User: Which surface of this archaeal PRC-barrel domain-containing protein does the 92-residue minibinder cover?

Target: MMQETTTQSRPLEVGEIEERDVITRDGRIIGHLKGAWIDTSNWTISSLIIDLKKDVVDELNVKKPILKAARINLPTNYVQRVADVIQLNVDMSGLSASLATGTGA

Starting binder: SLLLAGEAFYRAMVRLRPLFKKESDYKRYFKRFDRVFQRFKNGEISDKSLRQMQEIMKEALTVVFGDGYEYEIQFDPKKGKTRLKFIPKDNQ

Here is the predicted structure of the unmutated complex.
């Protein structure tokens, strides 16, 4: 059970919606999984609701204030691996770029 | 756009059927939902009716996924789809 490299080829199941650390590709803990949005046409998870740590929010807002709050919605195409942690396929710079493009709800 | 929201909720409710372990549970929730939807479709297009549909859907979701989550059902007007938010309840 080790062939899938992303959660997008296997839907993240509702039981996996529980508090886990979220880490960047290089292993930095950025926050915690707090919930998910579900696409009801196929009942798959489309994005994760993540509470970011304060220092991460401050760092992301250094150049310009792109975050209004610590809670963000992150599309599942940014998820590399779901295990005891949620590992993203981007580092901080890639995360900053993705959030600037898709301002969140 | 109220009519589009109700139709999106109806489609989501229909597609929830395979997730039920007991067909009789689904039929019971769908009957209640369908009664509200038919009144809505036949001229009572209102926020009250949409909220009633949402509440029935939340009850159905509790049967399917359990009572450990808060469920929030929204209409996404840009995509014409139902959005569902799952948040684990506190007290774990």
């Amino acid at each position: 059970m080790m062939q899938e490299t992303t959660t997008q080829s296997r839907p993240l199941e509702v039981g996996e919606i529980e508090e886990r650390d979220v880490i960047t590709r290089d292993g930095r803990i950025i926050g915690h999984l707090k919930g998910a949005w579900i696409d009801t046409s196929n009942w798959t998870i489309s994005s994760l609701i993540i509470d970011l740590k304060k220092d991460v929010v401050d760092e992301l807002n250094v150049k310009k204030p792109i975050l209004k709050a610590a809670r963000i919605n992150l599309p599942t195409n940014y998820v590399q691996r779901v295990a005891d942690v949620i590992q993203l396929n981007v580092d901080m710079s890639g995360l900053s770029a993705s959030l600037a493009t898709g301002t969140g709800a | 756009s109220l009519l589009l929201a109700g139709e999106a909720f109806y489609r989501a409710m229909v597609r929830l059927r395979p997730l039920f372990k007991k067909e009789s549970d689904y039929k019971r929730y769908f009957k209640r939902f369908d009664r509200v939807f038919q009144r809505f479709k036949n001229g009572e297009i209102s926020d009250k009716s949409l909220r009633q549909m949402q509440e029935i859907m939340k009850e159905a979701l509790t049967v399917v996924f359990g009572d450990g989550y808060e469920y929030e059902i929204q209409f996404d007007p840009k995509k014409g789809k139902t959005r569902l938010k799952f948040i684990p309840k506190d007290n774990q």

Advisor: It covers the target's strand residues Ala36 to Asp39, Trp43 and Ile49, along with loop residues Val14, Ile17, Thr40 and Ser41. The binder's second strand pairs with the target backbone, while its first and third helices meet Trp43. All structures and outcomes here are computed, not measured, with each mutation judged by scoring a predicted complex.

User: What does Q74E do in the binder's first strand?

Advisor: Q74E scores level with the parent, meaning the best design so far, and is not kept. Glutamate rests against the target's Trp37 as glutamine does, so the added charge seems unimportant.

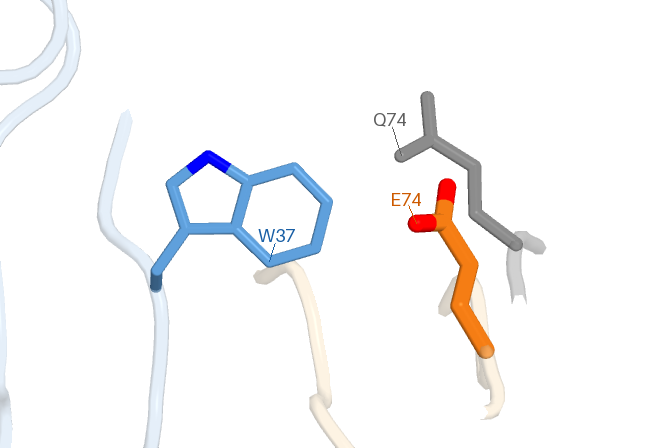
Q74E beside the target's Trp37, with the old side chain gray, the new one orange and target residues blue. Only one of the repeated predictions is pictured each time, with dashes for its possible hydrogen bonds; only those that persist from model to model count as bonds in the text.

User: And P88R, in the second strand?

Advisor: The modelled interface improves greatly, and P88R enters the parent. Proline touches the target's Ile17, whereas arginine lies against Glu18, Glu19 and Lys34, hydrogen-bonds to the Leu33 backbone and pairs its own backbone with that of Lys34. The binder's Ile87 also gains contact with Lys34, and its Asp90 forms a salt bridge there. Proline lacks a backbone NH, so replacing it probably extends the strand pairing, outweighing any repulsion between arginine and Lys34.

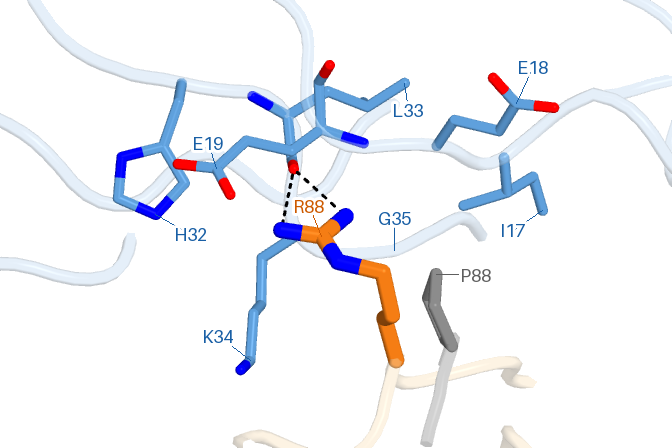
P88R with the target's Ile17 to Glu19 and His32 to Gly35.

User: How does T82A fare, earlier in that strand?

Advisor: The score is essentially unchanged, so threonine stays. Alanine preserves both the backbone hydrogen bond and the packing with the target's Thr40, which the binder's Ala12 now touches too. The threonine hydroxyl appears dispensable.

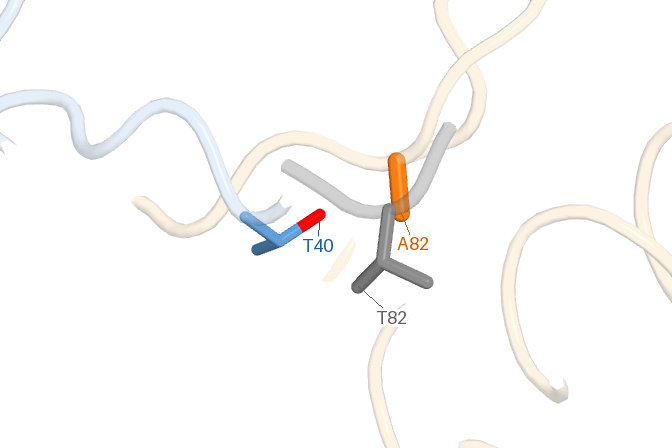
T82A beside the target's Thr40.

User: What about T82K?

Advisor: T82K scores far below the parent and is dropped. Lysine's backbone hydrogen-bonds to the target's Thr40, but the packing there disappears. Among other shifts, the binder's Lys81 loses its salt bridge to the target's Asp39. Since alanine is tolerated, a long, charged side chain probably fits this spot poorly.

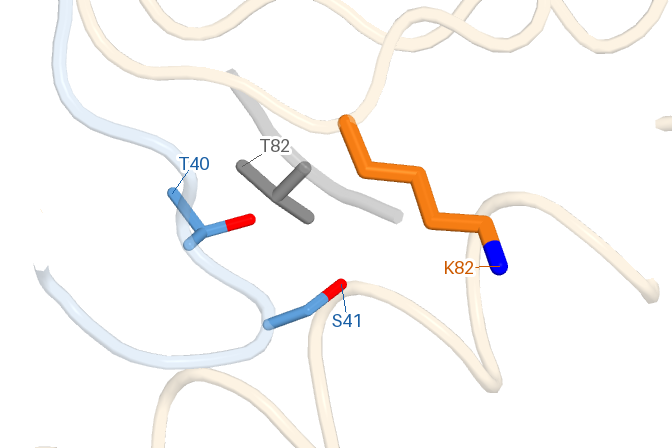
T82K with the target's Thr40 and Ser41.

User: What happens with Y69I, in the first strand?

Advisor: This trial roughly ties with the parent, which stands. The parent's tyrosine hydrogen-bonds to the backbone of the target's Ile17, while isoleucine finds no lasting partner on the target. That bond apparently contributes little.

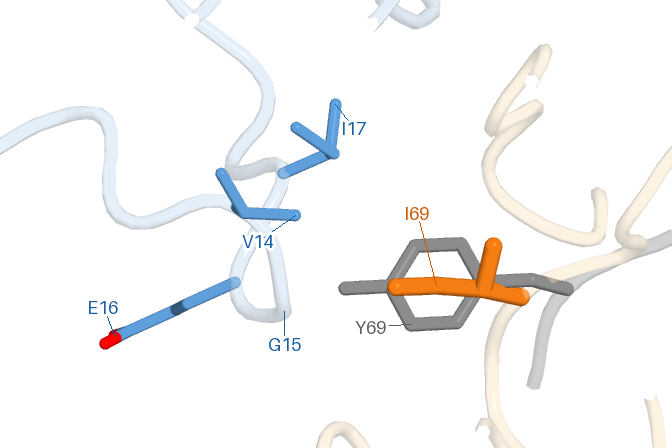
Y69I near the target's Val14 to Ile17.

User: And L84E, in the middle of the second strand?

Advisor: L84E is inferior by the score, so leucine remains. Both residues pair with the backbone of the target's Ile38 and sit among Ile38, Thr40 and Trp43. The likely cost is placing a carboxylate in largely nonpolar surroundings, though the binder's Arg15 also loses a backbone hydrogen bond to Trp43.

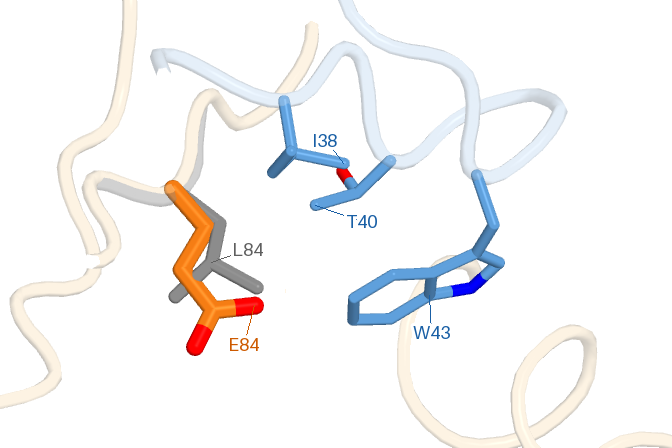
L84E among the target's Ile38, Thr40 and Trp43.

User: What does L16I do in the first helix?

Advisor: It makes no real difference to the score and is not adopted. Isoleucine leans on the target's Trp43 as leucine does, suggesting that either aliphatic shape can cover the indole ring.

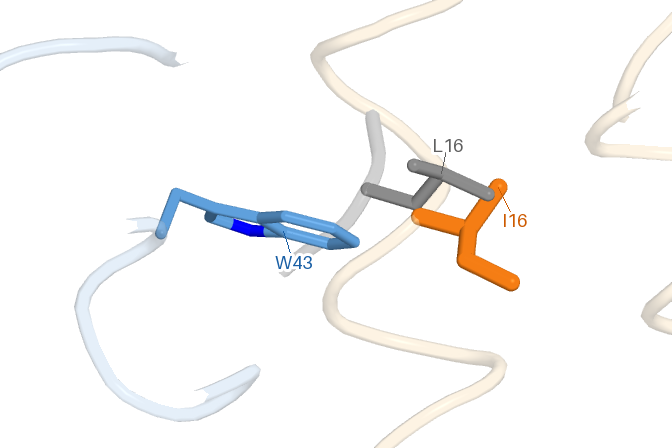
L16I beside the target's Trp43.

User: How about K81G, in the second strand?

Advisor: K81G scores on a par with the parent, which keeps lysine. Glycine gives up the salt bridge to the target's Asp39 and the hydrogen bond and packing with Ser41. These contacts seem to add little, perhaps because water competes for the polar groups.

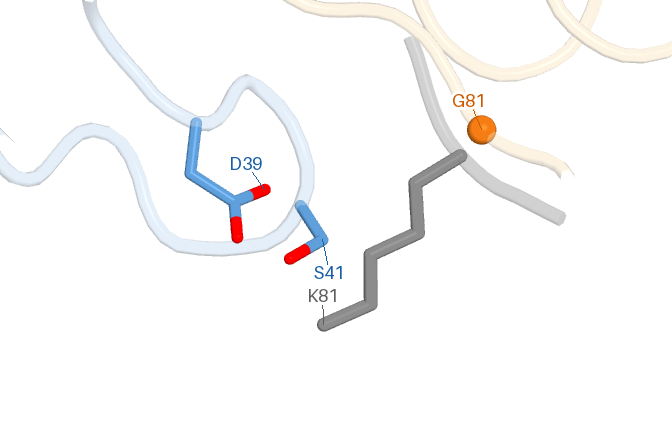
K81G with the target's Asp39 and Ser41.

User: And K85Y, further along?

Advisor: The modelled interface deteriorates, and the mutation is set aside. Tyrosine lies against the target's Trp37 and Ile49 just as lysine does, so the contacts do not explain the decline.

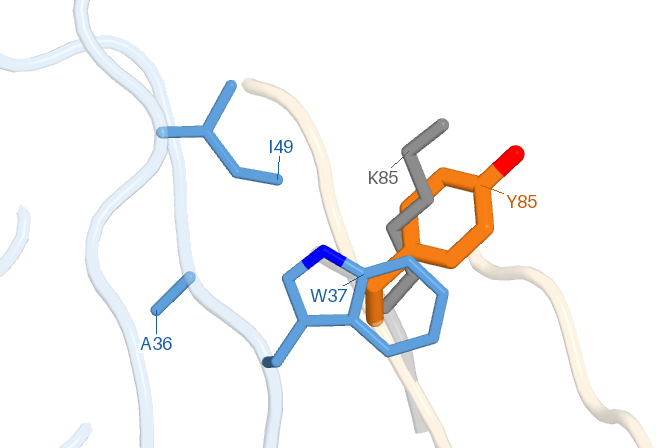
K85Y with the target's Ala36, Trp37 and Ile49.

User: Back in the first helix, what comes of L16K?

Advisor: By the score, L16K is far inferior, and the parent stands. Leucine's contact with the target's Trp43 gives way to a hydrogen bond from lysine to the target's Thr76. The whole binder shifts, and its Phe65 leaves the target's Val14. Together with L16I, this suggests that a nonpolar side chain here helps hold the binder in place.

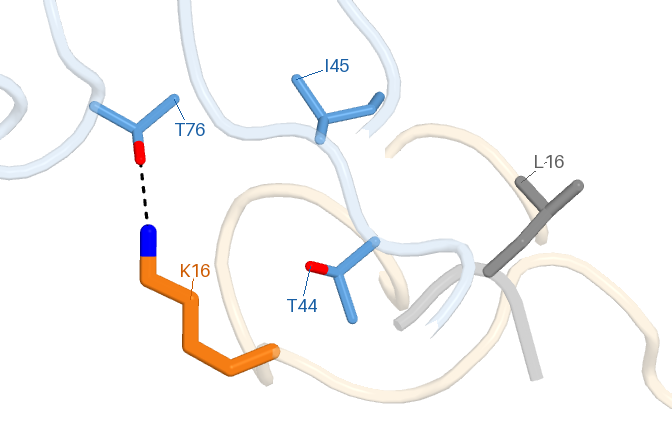
L16K, with the old binder laid onto the new pose, near the target's Thr44, Ile45 and Thr76.

User: What does F86M do in the second strand?

Advisor: F86M scores above the parent and is carried forward alongside P88R. Methionine retains the backbone pairing with the target's Ala36 and the contacts with Val14 and Ile38, and it reaches Ile17, which the parent's phenylalanine does not. A nonaromatic side chain may settle into this hydrophobic patch more easily than a rigid ring. Elsewhere, the binder's Ala12 meets the target's Thr40, and its Thr82 trades packing there for a hydrogen bond.

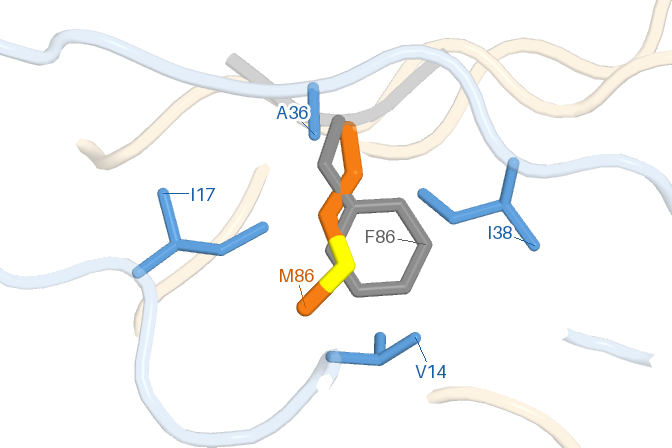
F86M among the target's Val14, Ile17, Ala36 and Ile38.

User: How does R88N compare with that parent?

Advisor: The two score about alike, so arginine stays. Asparagine loses arginine's contacts with the target's Glu19 and Leu33, but hydrogen-bonds to the backbones of Ile17 and Lys34 and preserves the strand pairing at Lys34. This supports the inference that the gain over proline comes mostly from the backbone.

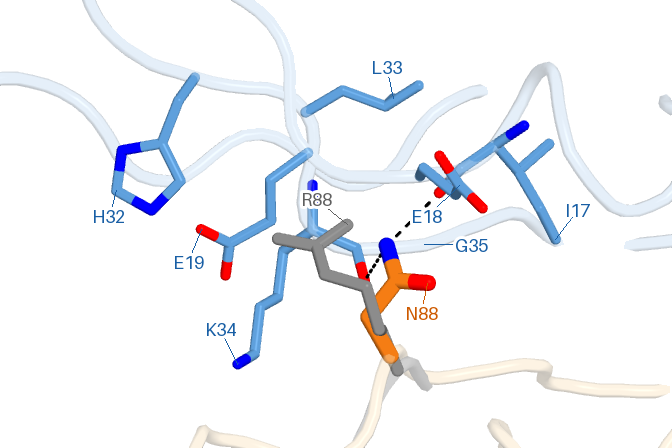
R88N with the target's Ile17 to Glu19 and His32 to Gly35.

User: And F65V, in the third helix?

Advisor: The score holds steady, and the parent is retained. Phenylalanine presses against the target's Val14, while valine only grazes Leu12 and Val14. A large side chain seems unnecessary here.

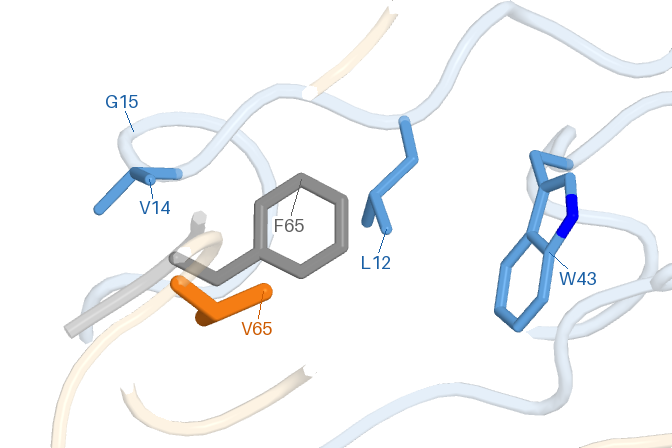
F65V near the target's Leu12, Val14, Gly15 and Trp43.

User: What about R83L, in the second strand?

Advisor: R83L is neither superior nor inferior by the score and is not kept. Both side chains rest on the target's Trp37, so that contact probably needs no positive charge.

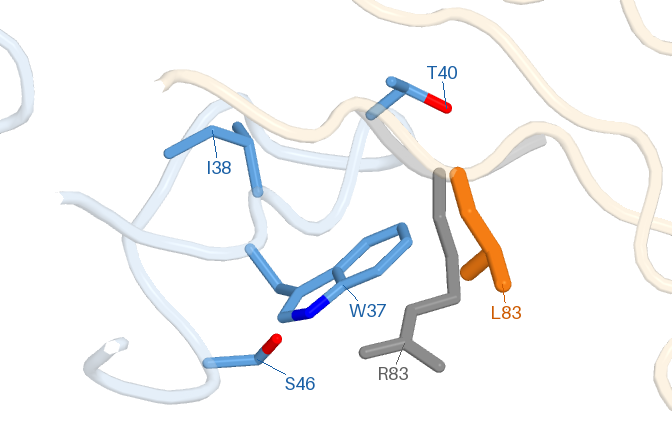
R83L with the target's Trp37, Ile38, Thr40 and Ser46.

User: How does L84F fare next door?

Advisor: It scores below the parent and is discarded. Phenylalanine maintains the backbone pairing with the target's Ile38 and the contacts with Ile38 and Trp43. It also touches Thr40, to which the binder's Thr82 loses its side-chain hydrogen bond. The ring may be too bulky, so being hydrophobic is apparently not enough.

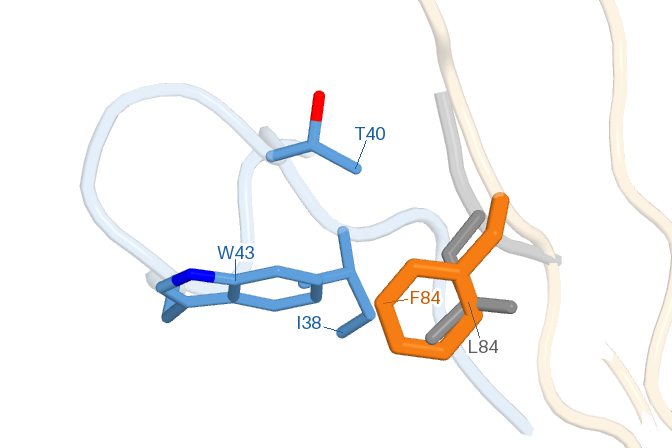
L84F among the target's Ile38, Thr40 and Trp43.

User: And M86I?

Advisor: This trial leaves the score about where it is, and methionine remains. Isoleucine preserves the backbone pairing, covers the target's Val14, Ile17 and Ile38, and also nestles against Ala36. That fits a preference for aliphatic side chains more than for methionine in particular.

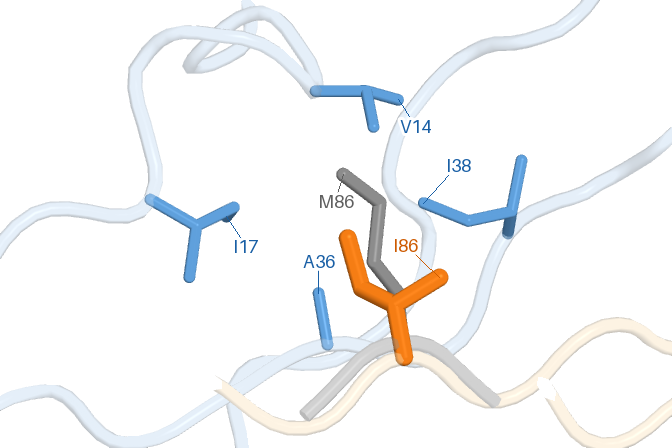
M86I among the target's Val14, Ile17, Ala36 and Ile38.

User: What does L84I do?

Advisor: L84I scores much like the parent, which keeps leucine. Isoleucine holds the same contacts with the target's Ile38 and Trp43 and adds Thr40. Given the glutamate and phenylalanine results, the site seems to prefer a medium-sized aliphatic residue.

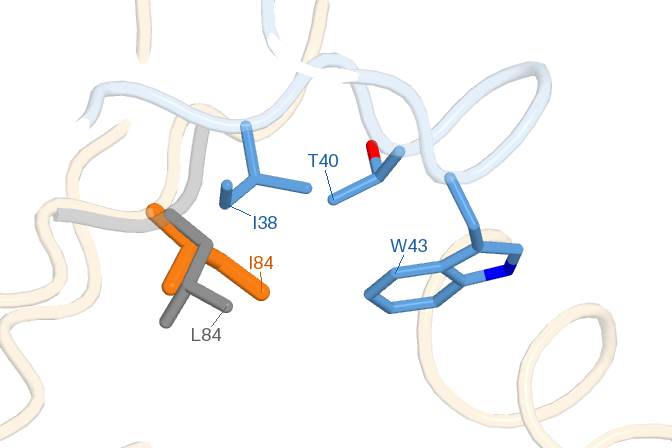
L84I among the target's Ile38, Thr40 and Trp43.

User: And K85R?

Advisor: The modelled interface is comparable, so lysine stays. Arginine likewise lies along the target's Trp37 and Ile49. Since tyrosine scores lower with the same partners, flexibility or positive charge may matter here.

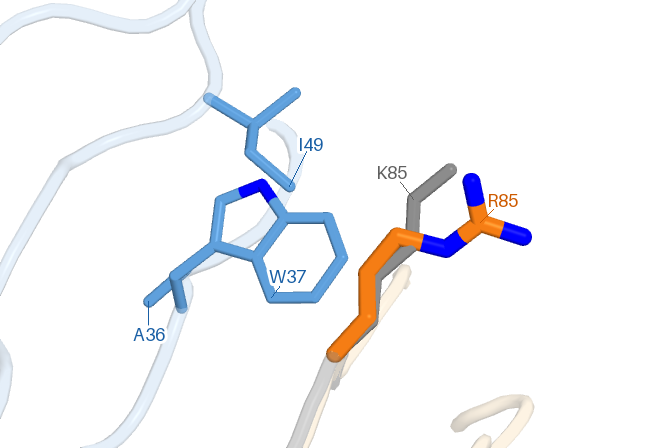
K85R with the target's Ala36, Trp37 and Ile49.

User: Which design is best overall?

Advisor: The binder carrying P88R and F86M, which scores far above the start and has a confidently predicted interface.

Its sequence: SLLLAGEAFYRAMVRLRPLFKKESDYKRYFKRFDRVFQRFKNGEISDKSLRQMQEIMKEALTVVFGDGYEYEIQFDPKKGKTRLKMIRKDNQ

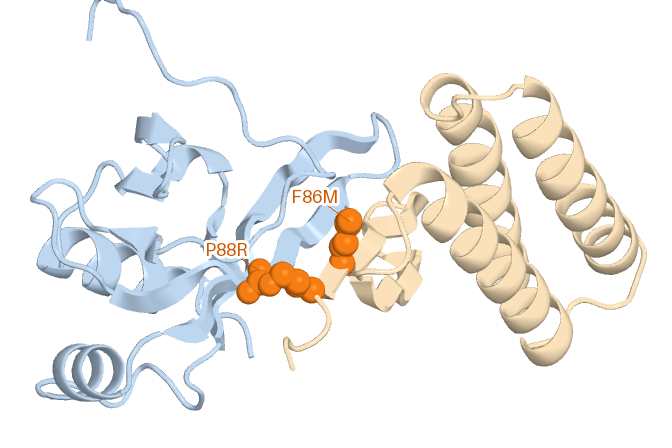
The final complex, with the target pale blue, the binder pale orange and the side chains from F86M and P88R as orange spheres.

User: What does this target want from a binder?

Advisor: The predictions favor a strand that pairs with the target backbone at Lys34, Ala36 and Ile38, supported by nonpolar side chains. On the binder, that means a residue with a backbone NH at 88, such as arginine or asparagine. It also means methionine or isoleucine at 86, facing the target's Val14, Ile17 and Ile38, and leucine or isoleucine at both 84 and 16, against the target's Trp43. Binder position 82 suits a small residue, and 85 suits lysine or arginine.

Binder positions 65, 69, 74, 81 and 83 each tolerate the one substitution tried. The predictions disfavor proline at 88, the aromatic residues tried at 84, 85 and 86, glutamate at 84, and lysine at 16 or 82.